How can a small helical protein grip a surface of strands and loops, where exposed nonpolar side chains lie among charged groups and backbone atoms that need hydrogen-bond partners? This site on an SsgA family sporulation and cell division regulator from Glycomycetaceae posed that problem for a 64-residue minibinder.

Target sequence: MSMARSATVDIGTTMRLVAPDFATVSVRASLRYDPEDPYAVCVMFHPDGTDSDQVAWSFSRELLAKGLEEPTGIGDVRVWPWTTPRGESVALALSSPDGNALFEINRGVVQRFLRRAYSLVPRGRESGHVDLDTALTKLLAGGV

Starting binder: MSLEEYRKMTAEELIEEYRKQKKEFQKVLRRFIEDPDGDMDEIMEKHIELDEVMLEAYKALKRQ

Folding the sequences together gives this model.
Amino acid sequence: MSMARSATVDIGTTMRLVAPDFATVSVRASLRYDPEDPYAVCVMFHPDGTDSDQVAWSFSRELLAKGLEEPTGIGDVRVWPWTTPRGESVALALSSPDGNALFEINRGVVQRFLRRAYSLVPRGRESGHVDLDTALTKLLAGGV
Amino acid sequence: MSLEEYRKMTAEELIEEYRKQKKEFQKVLRRFIEDPDGDMDEIMEKHIELDEVMLEAYKALKRQ
């Protein structure tokens, strides 16, 4: 069977949930990129450690990339770099009606994820992976 | 407090400043988690500030 599907990136990682008492709370997560949604990245949380019943957050790939270098974000997502004596990390703050959280992720993991994502769809080449008829339909309809 | 001010402080002064900012960050973080309208810019700013003083304290201790 000839497979015409685009490759995806899926990297499992452990993130640290920052708690007020500074207790270490580990959360399993996946960083995912799909070229068919070329401007976005997805963080999938696995709160019970299984692949089922995942909690997903989608946000701008470029926001994540810029957040490795400087405080970045609007709305419900903030990303910023930070350095500890043990090494370099990336902070991720998420806000939703169901709750707010602050996570810390190893910088190297995020860098590897983004290298693979940009290898699939380089910056500036995202529009070649978008269904133009669908996008135009939404624009022409969205003014109501 | 500015980075310039931290660089003038002793290791002991930086550790005390770290303890003070850690307590403040814990209050800010608790409010952020508990309030559905939590302030995204505030938690980011306070986390960055705490990290900065922690690193300056670490550097001051390493020089001793």

All structures and binding outcomes described here were computed, and none was measured.

In the starting model, the binder's second helix lay against the target's Val18 to Phe22 stretch and reached target Asn100. Its third helix ran across target Arg78, Trp80 and Trp82 toward Pro85. Each variant was made from the running best, initially this design, and compared with it.

The first variant had isoleucine in place of Asp51, a third-helix residue that lay against target Trp82 and hydrogen-bonded to the backbone of target Thr83. The mutation was predicted to be beneficial and was carried forward. Ile51 kept the tryptophan contact without the hydrogen bond, and binder Leu55 gained contact with target Pro85. A nonpolar side chain probably suited the indole ring better than a carboxylate, which is costly to withdraw from water.

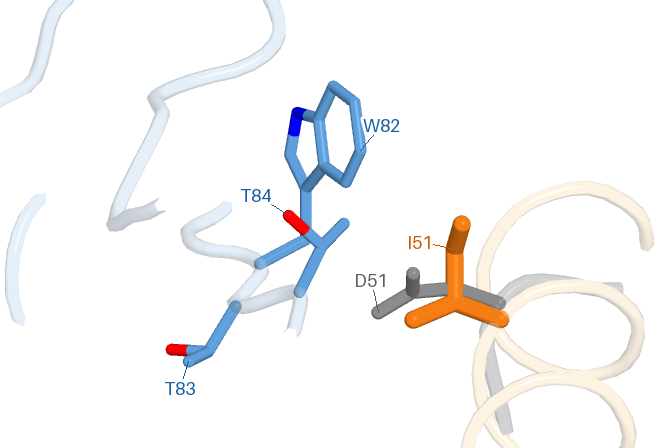
Isoleucine in place of Asp51 near target Trp82 and Thr83, with the old side chain gray, the new one orange and target residues blue. Throughout, dashed lines are the polar contacts of just the one model drawn; a bond that most other predictions lack is treated as absent in the text.

Next came tyrosine in place of Lys22, which rested against the target's Phe22 from the second helix. This was predicted to be very harmful. No reliable bound arrangement emerged, so the cause remained unclear, but an aromatic neighbor was evidently no guarantee that another ring would fit.

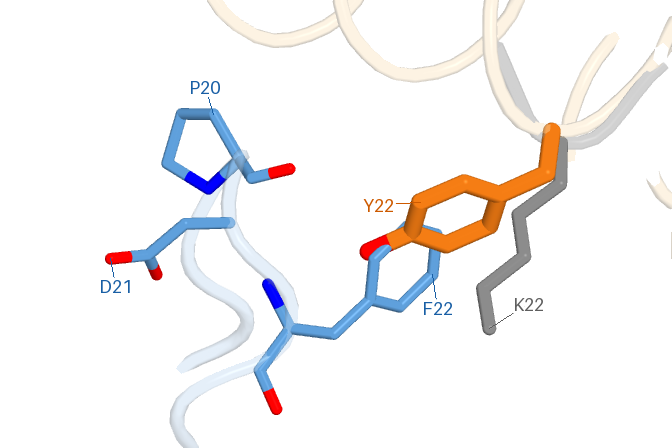
Tyrosine in place of binder Lys22, overlaid on the earlier pose beside target Pro20, Asp21 and Phe22.

Another variant combined lysine in place of Arg30, tryptophan in place of Ile33 and isoleucine in place of Met40. The first two positions touched target Pro20 from the second helix, while Met40, on the third, met target Asp76 to Arg78 and Ala93 to Ser95. Predicted to be helpful, all three entered the running best. Lys30 stayed on Pro20, Trp33 spread across target Leu17, Ala19 and Pro20, and Ile40 kept all the methionine's partners except Ser95. The indole's wider nonpolar coverage may have contributed, although this comparison could not divide the credit.

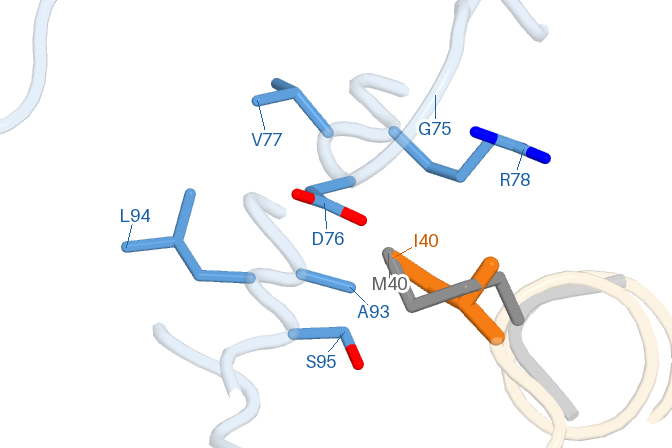
Isoleucine in place of Met40, with target Gly75 to Arg78 and Ala93 to Ser95.

Isoleucine in place of Phe32 was then tried with tryptophan in place of both Met44 and His47. Phe32 had touched target Asn100 and Ala101, with a backbone hydrogen bond to the former. Met44 had met target Pro71, Arg78 and Trp80, while His47 had hydrogen-bonded to Trp80 and touched both it and Trp82. The set was predicted to be strongly deleterious. The binder could not be placed with confidence, possibly because two added indoles crowded the target's own.

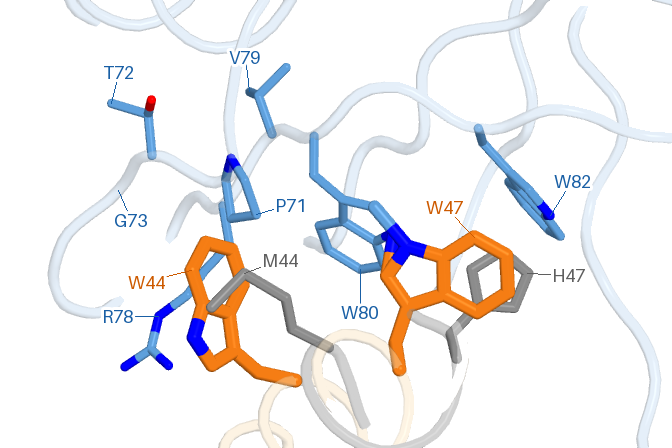
Tryptophan in place of Met44 and His47, near target Pro71, Arg78, Trp80 and Trp82.

Toward the end of the third helix, serine went in place of both Leu55, which touched target Thr84 and Pro85, and Tyr58, which touched Pro85. The pair was predicted to be neutral, and the running best stood. Neither serine held a steady contact, while binder His47 gained one with target Leu102. The lost packing may have been worth little, or may have been offset.

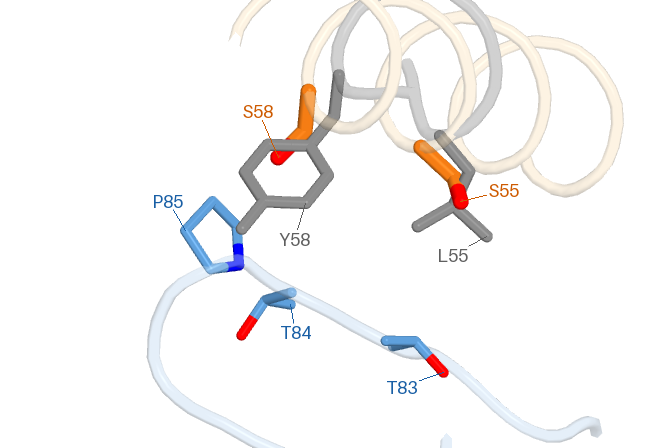
Serine in place of Leu55 and Tyr58, beside target Thr83, Thr84 and Pro85.

Phenylalanine in place of His47 changed the residue that lay against target Trp80 and Trp82 and hydrogen-bonded to Trp80. It was predicted to be highly harmful. Phe47 touched both tryptophans and target Leu102 but made no hydrogen bond. Elsewhere, binder Leu50 reached target Phe22 and binder Leu55 left target Pro85. The histidine's polar interaction probably mattered more than the added packing.

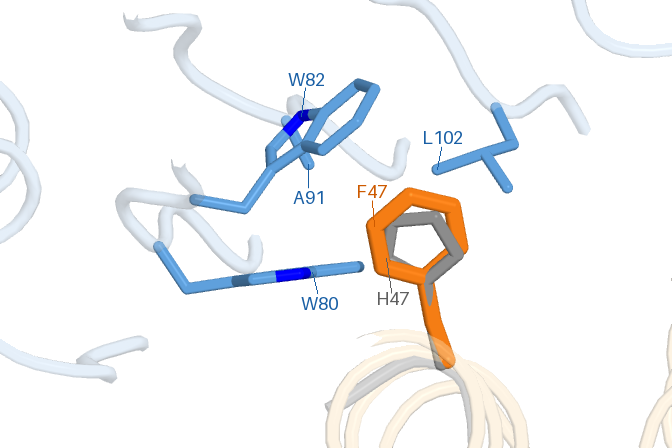
Phenylalanine in place of His47, among target Trp80, Trp82, Ala91 and Leu102.

The next variant carried leucine in place of Asp35, lysine in place of Gly38 and arginine in place of Ile51. In the binder's loop, Asp35 had made a backbone hydrogen bond to target Asn100, and Gly38 had grazed target Ser95 and Asn100; Ile51 had rested on target Trp82. Together the mutations were predicted to be severely deleterious. Leu35 and Lys38 only brushed Asn100. Arg51 hydrogen-bonded to the backbone of target Pro81 and stayed on Trp82, now joined by binder Met54. Losing the loop's hydrogen bond or adding charge beside the indole could have outweighed those gains.

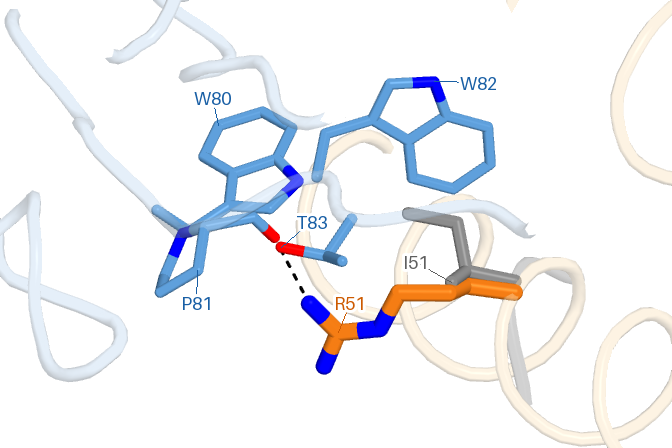
Arginine in place of Ile51, beside target Trp80, Pro81, Trp82 and Thr83.

Phenylalanine in place of Trp33, aspartate in place of Ile51 and glutamate in place of Tyr58 followed. The old residues had covered, respectively, the target's Leu17, Ala19 and Pro20 patch, its Trp82 and its Pro85. This combination was predicted to be very harmful. Phe33 now met target Ala93, Asn100 and Ala101, Asp51 met Pro85, and Glu58 had no lasting partner. Binder Gln26 also lost target Phe22, and binder Met54 and Leu55 lost target Thr84, suggesting that the whole binder had shifted.

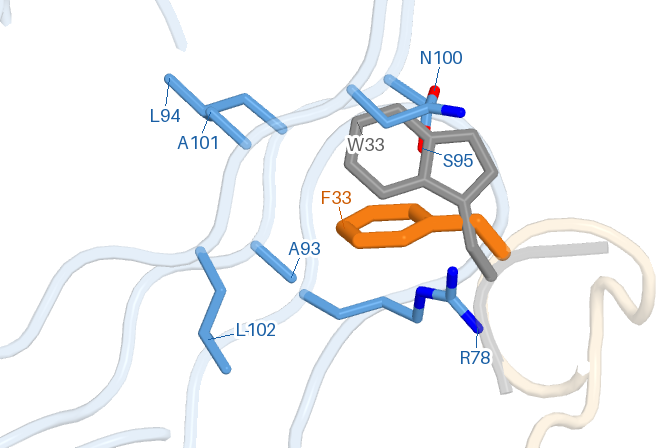
Phenylalanine in place of Trp33 near target Ala93, Asn100 and Ala101, with the old binder overlaid on the new pose.

On its own, phenylalanine in place of Trp33 shrank the ring that covered target Leu17, Ala19 and Pro20. The effect was predicted to be strongly deleterious. Phe33 touched target Pro20 and Asn100 but missed Leu17 and Ala19. Other contacts were reshuffled: binder Gln26 gained a hydrogen bond to the backbone of target Asp21, for example, while binder Lys30 lost Pro20. Since isoleucine had also missed Leu17 and Ala19, spanning this patch seemed to take the larger indole.

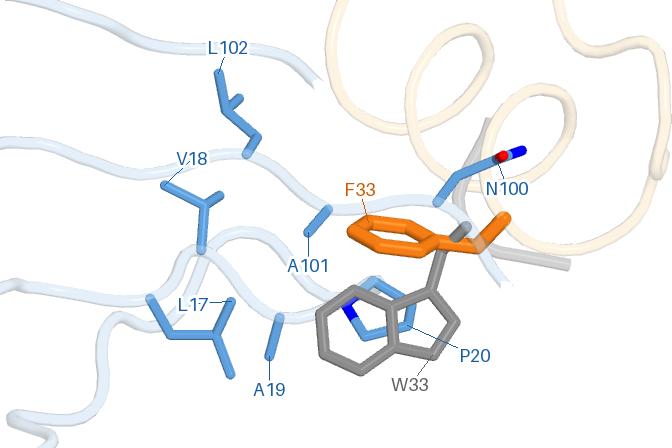
Phenylalanine in place of Trp33, with target Leu17 to Pro20 and Asn100 to Leu102.

Early in the third helix, proline went in place of Asp41, the salt-bridge partner of target Arg78. The mutation was predicted to be extremely harmful, and no dependable complex was modelled. Proline lacks both the charge and a backbone amide hydrogen, so it may have disturbed the helix as well as removing the ion pair.

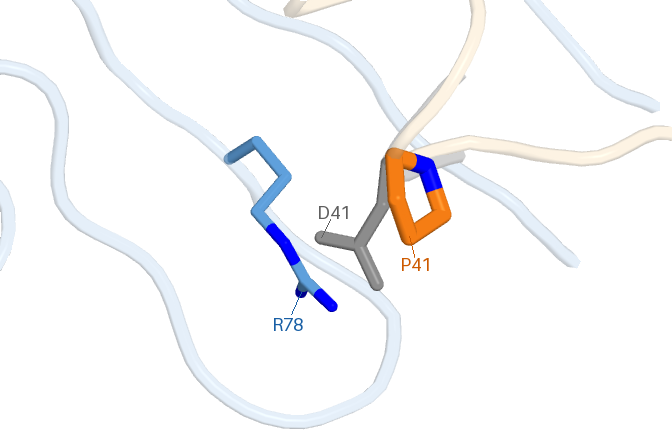
Proline in place of Asp41, overlaid on the earlier pose beside target Arg78.

Leucine in place of Tyr58 altered a side chain resting on target Pro85. This was predicted to be deleterious. Leu58 still reached the proline, but binder Leu55 lost target Thr84 and Pro85. Those losses did not explain the result, because the serine pair had shed the same contacts with no predicted penalty.

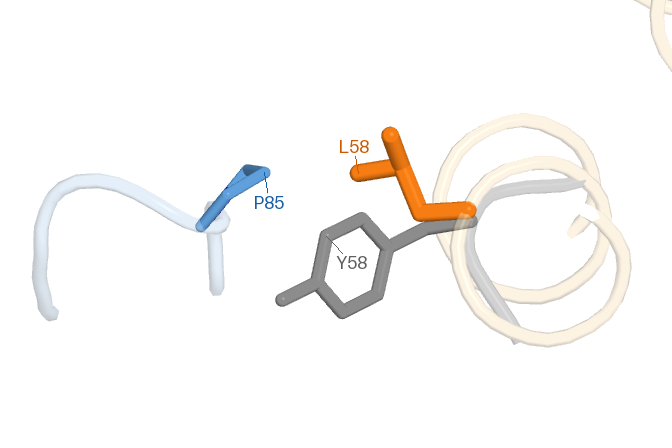
Leucine in place of Tyr58, next to target Pro85.

With tyrosine in place of Ile40, a ring entered the position bordered by target Asp76, Val77, Arg78, Ala93 and Leu94. The change was predicted to be severely harmful and yielded no trustworthy placement. Methionine and isoleucine had both fitted here, so the rigid phenol was plausibly too bulky.

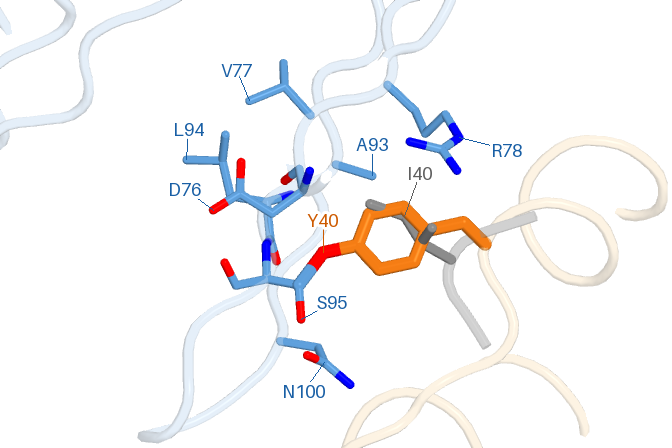
Tyrosine in place of Ile40, with target Asp76 to Arg78 and Ala93 to Ser95.

Alanine in place of Gly38 was paired with leucine in place of Ile43. The loop glycine had grazed target Ser95 and Asn100, and the third-helix isoleucine had skimmed target Trp80, Ala93 and Leu102. This variant was predicted to be beneficial and became the running best. Ala38 only brushed Asn100, Leu43 kept the same faint contacts, and binder Ile40 lost target Val77 and Leu94. The contacts offered no explanation, although a stiffer loop or leucine's greater helical preference might have steadied the binder.

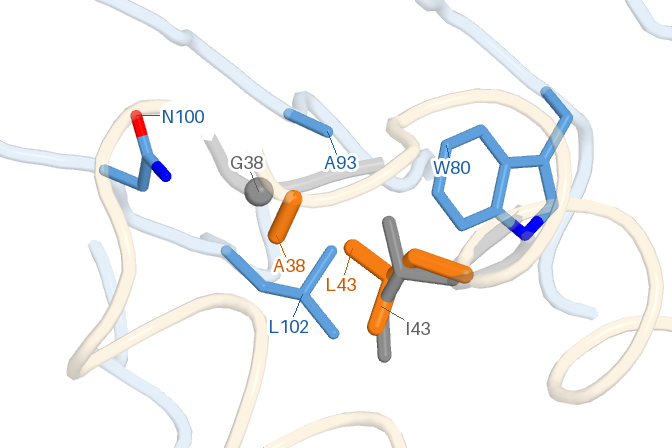
Leucine in place of Ile43 and alanine in place of Gly38, near target Trp80, Ala93, Asn100 and Leu102.

Leucine in place of Phe32 came with asparagine in place of Asp35. Both old residues had made backbone hydrogen bonds to target Asn100, and Phe32 had also lain against that residue and target Ala101. The pair was predicted to be highly deleterious. Both hydrogen bonds survived and binder Ile40 gained target Ser95, but Leu32 missed Ala101 and binder Leu29 lost target Leu102. Thinner packing was a plausible cause, as was the loop's lost charge.

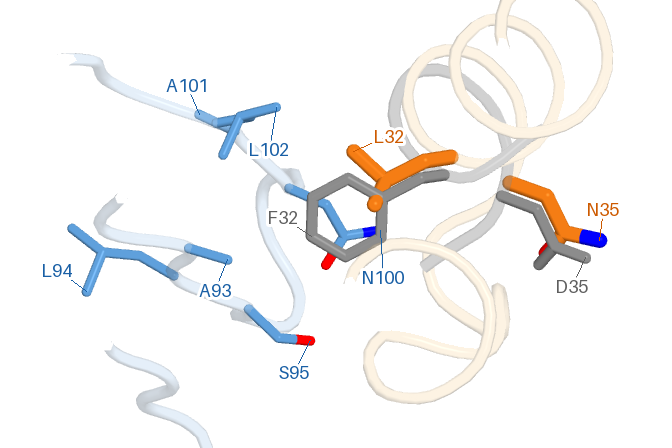
Leucine in place of Phe32 and asparagine in place of Asp35, near target Asn100, Ala101 and Leu102.

Valine in place of Leu29 shortened a second-helix side chain that bridged target Val18, Ala19, Pro20 and Leu102. It was predicted to be very harmful. Val29 retained only Pro20, although binder Leu43 gained Leu102 and binder Met54 gained target Pro85. Valine probably lacked the reach to span the two target strands.

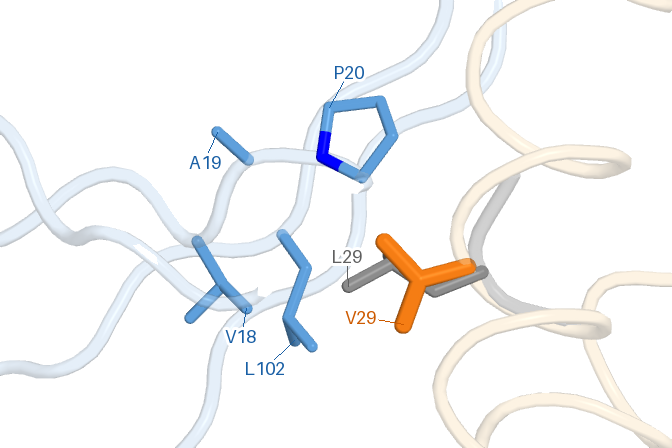
Valine in place of Leu29, with target Val18, Ala19, Pro20 and Leu102.

A further variant had histidine in place of Lys30, valine in place of Ile51 and isoleucine in place of Leu55. Their respective target partners had been Pro20, Trp82, and Thr84 with Pro85. The trio was predicted to be strongly deleterious. His30 and Val51 kept their partners and binder Leu43 gained target Leu102, while Ile55 merely grazed target Thr83. Since the serine pair had also lost the packing at position 55, contacts alone gave little explanation; weaker helical preference at all three positions may have contributed.

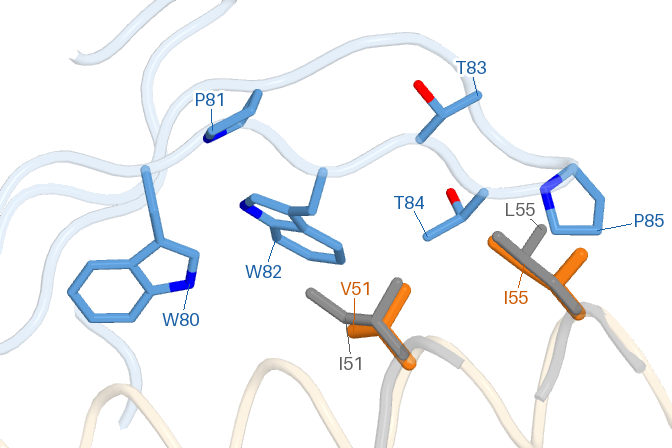
Valine in place of Ile51 and isoleucine in place of Leu55, along target Trp80 to Pro85.

The best design overall carried Lys30, Trp33, Ala38, Ile40, Leu43 and Ile51. Together these mutations were predicted to be strongly beneficial relative to the start, and the interface was modelled with confidence.

Final binder: MSLEEYRKMTAEELIEEYRKQKKEFQKVLKRFWEDPDADIDELMEKHIELIEVMLEAYKALKRQ

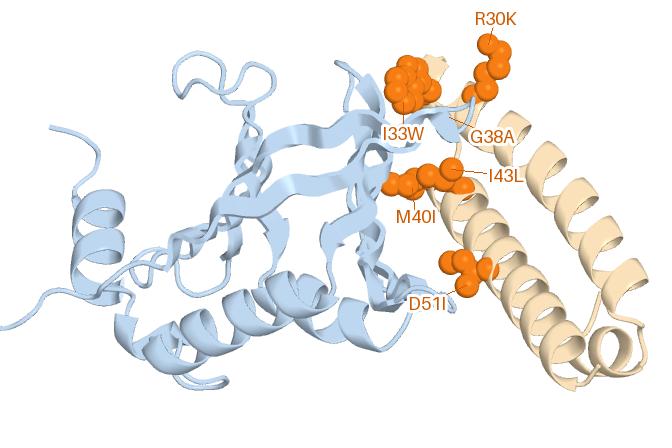
The final complex, with the target pale blue, the binder pale orange and side chains that differ from the start as orange spheres.

Against this target, the predictions favored nonpolar side chains with enough reach around its Leu17 to Pro20 stretch: leucine at binder position 29 and tryptophan at 33. They also favored an aliphatic residue at 40 beside target Arg78 and Ala93, and isoleucine over aspartate at 51 against target Trp82. Among polar binder residues, they favored keeping Lys22 on target Phe22, Asp41 paired with target Arg78, and His47 hydrogen-bonded to target Trp80. Support for binder Phe32 and Asp35 beside target Asn100, and for Ala38 with Leu43, came only from combined mutations, while positions 55 and 58 gave mixed signals. The predictions argued against shrinking residues 29 or 33, and against tyrosine at 22 or 40, proline at 41 and phenylalanine at 47.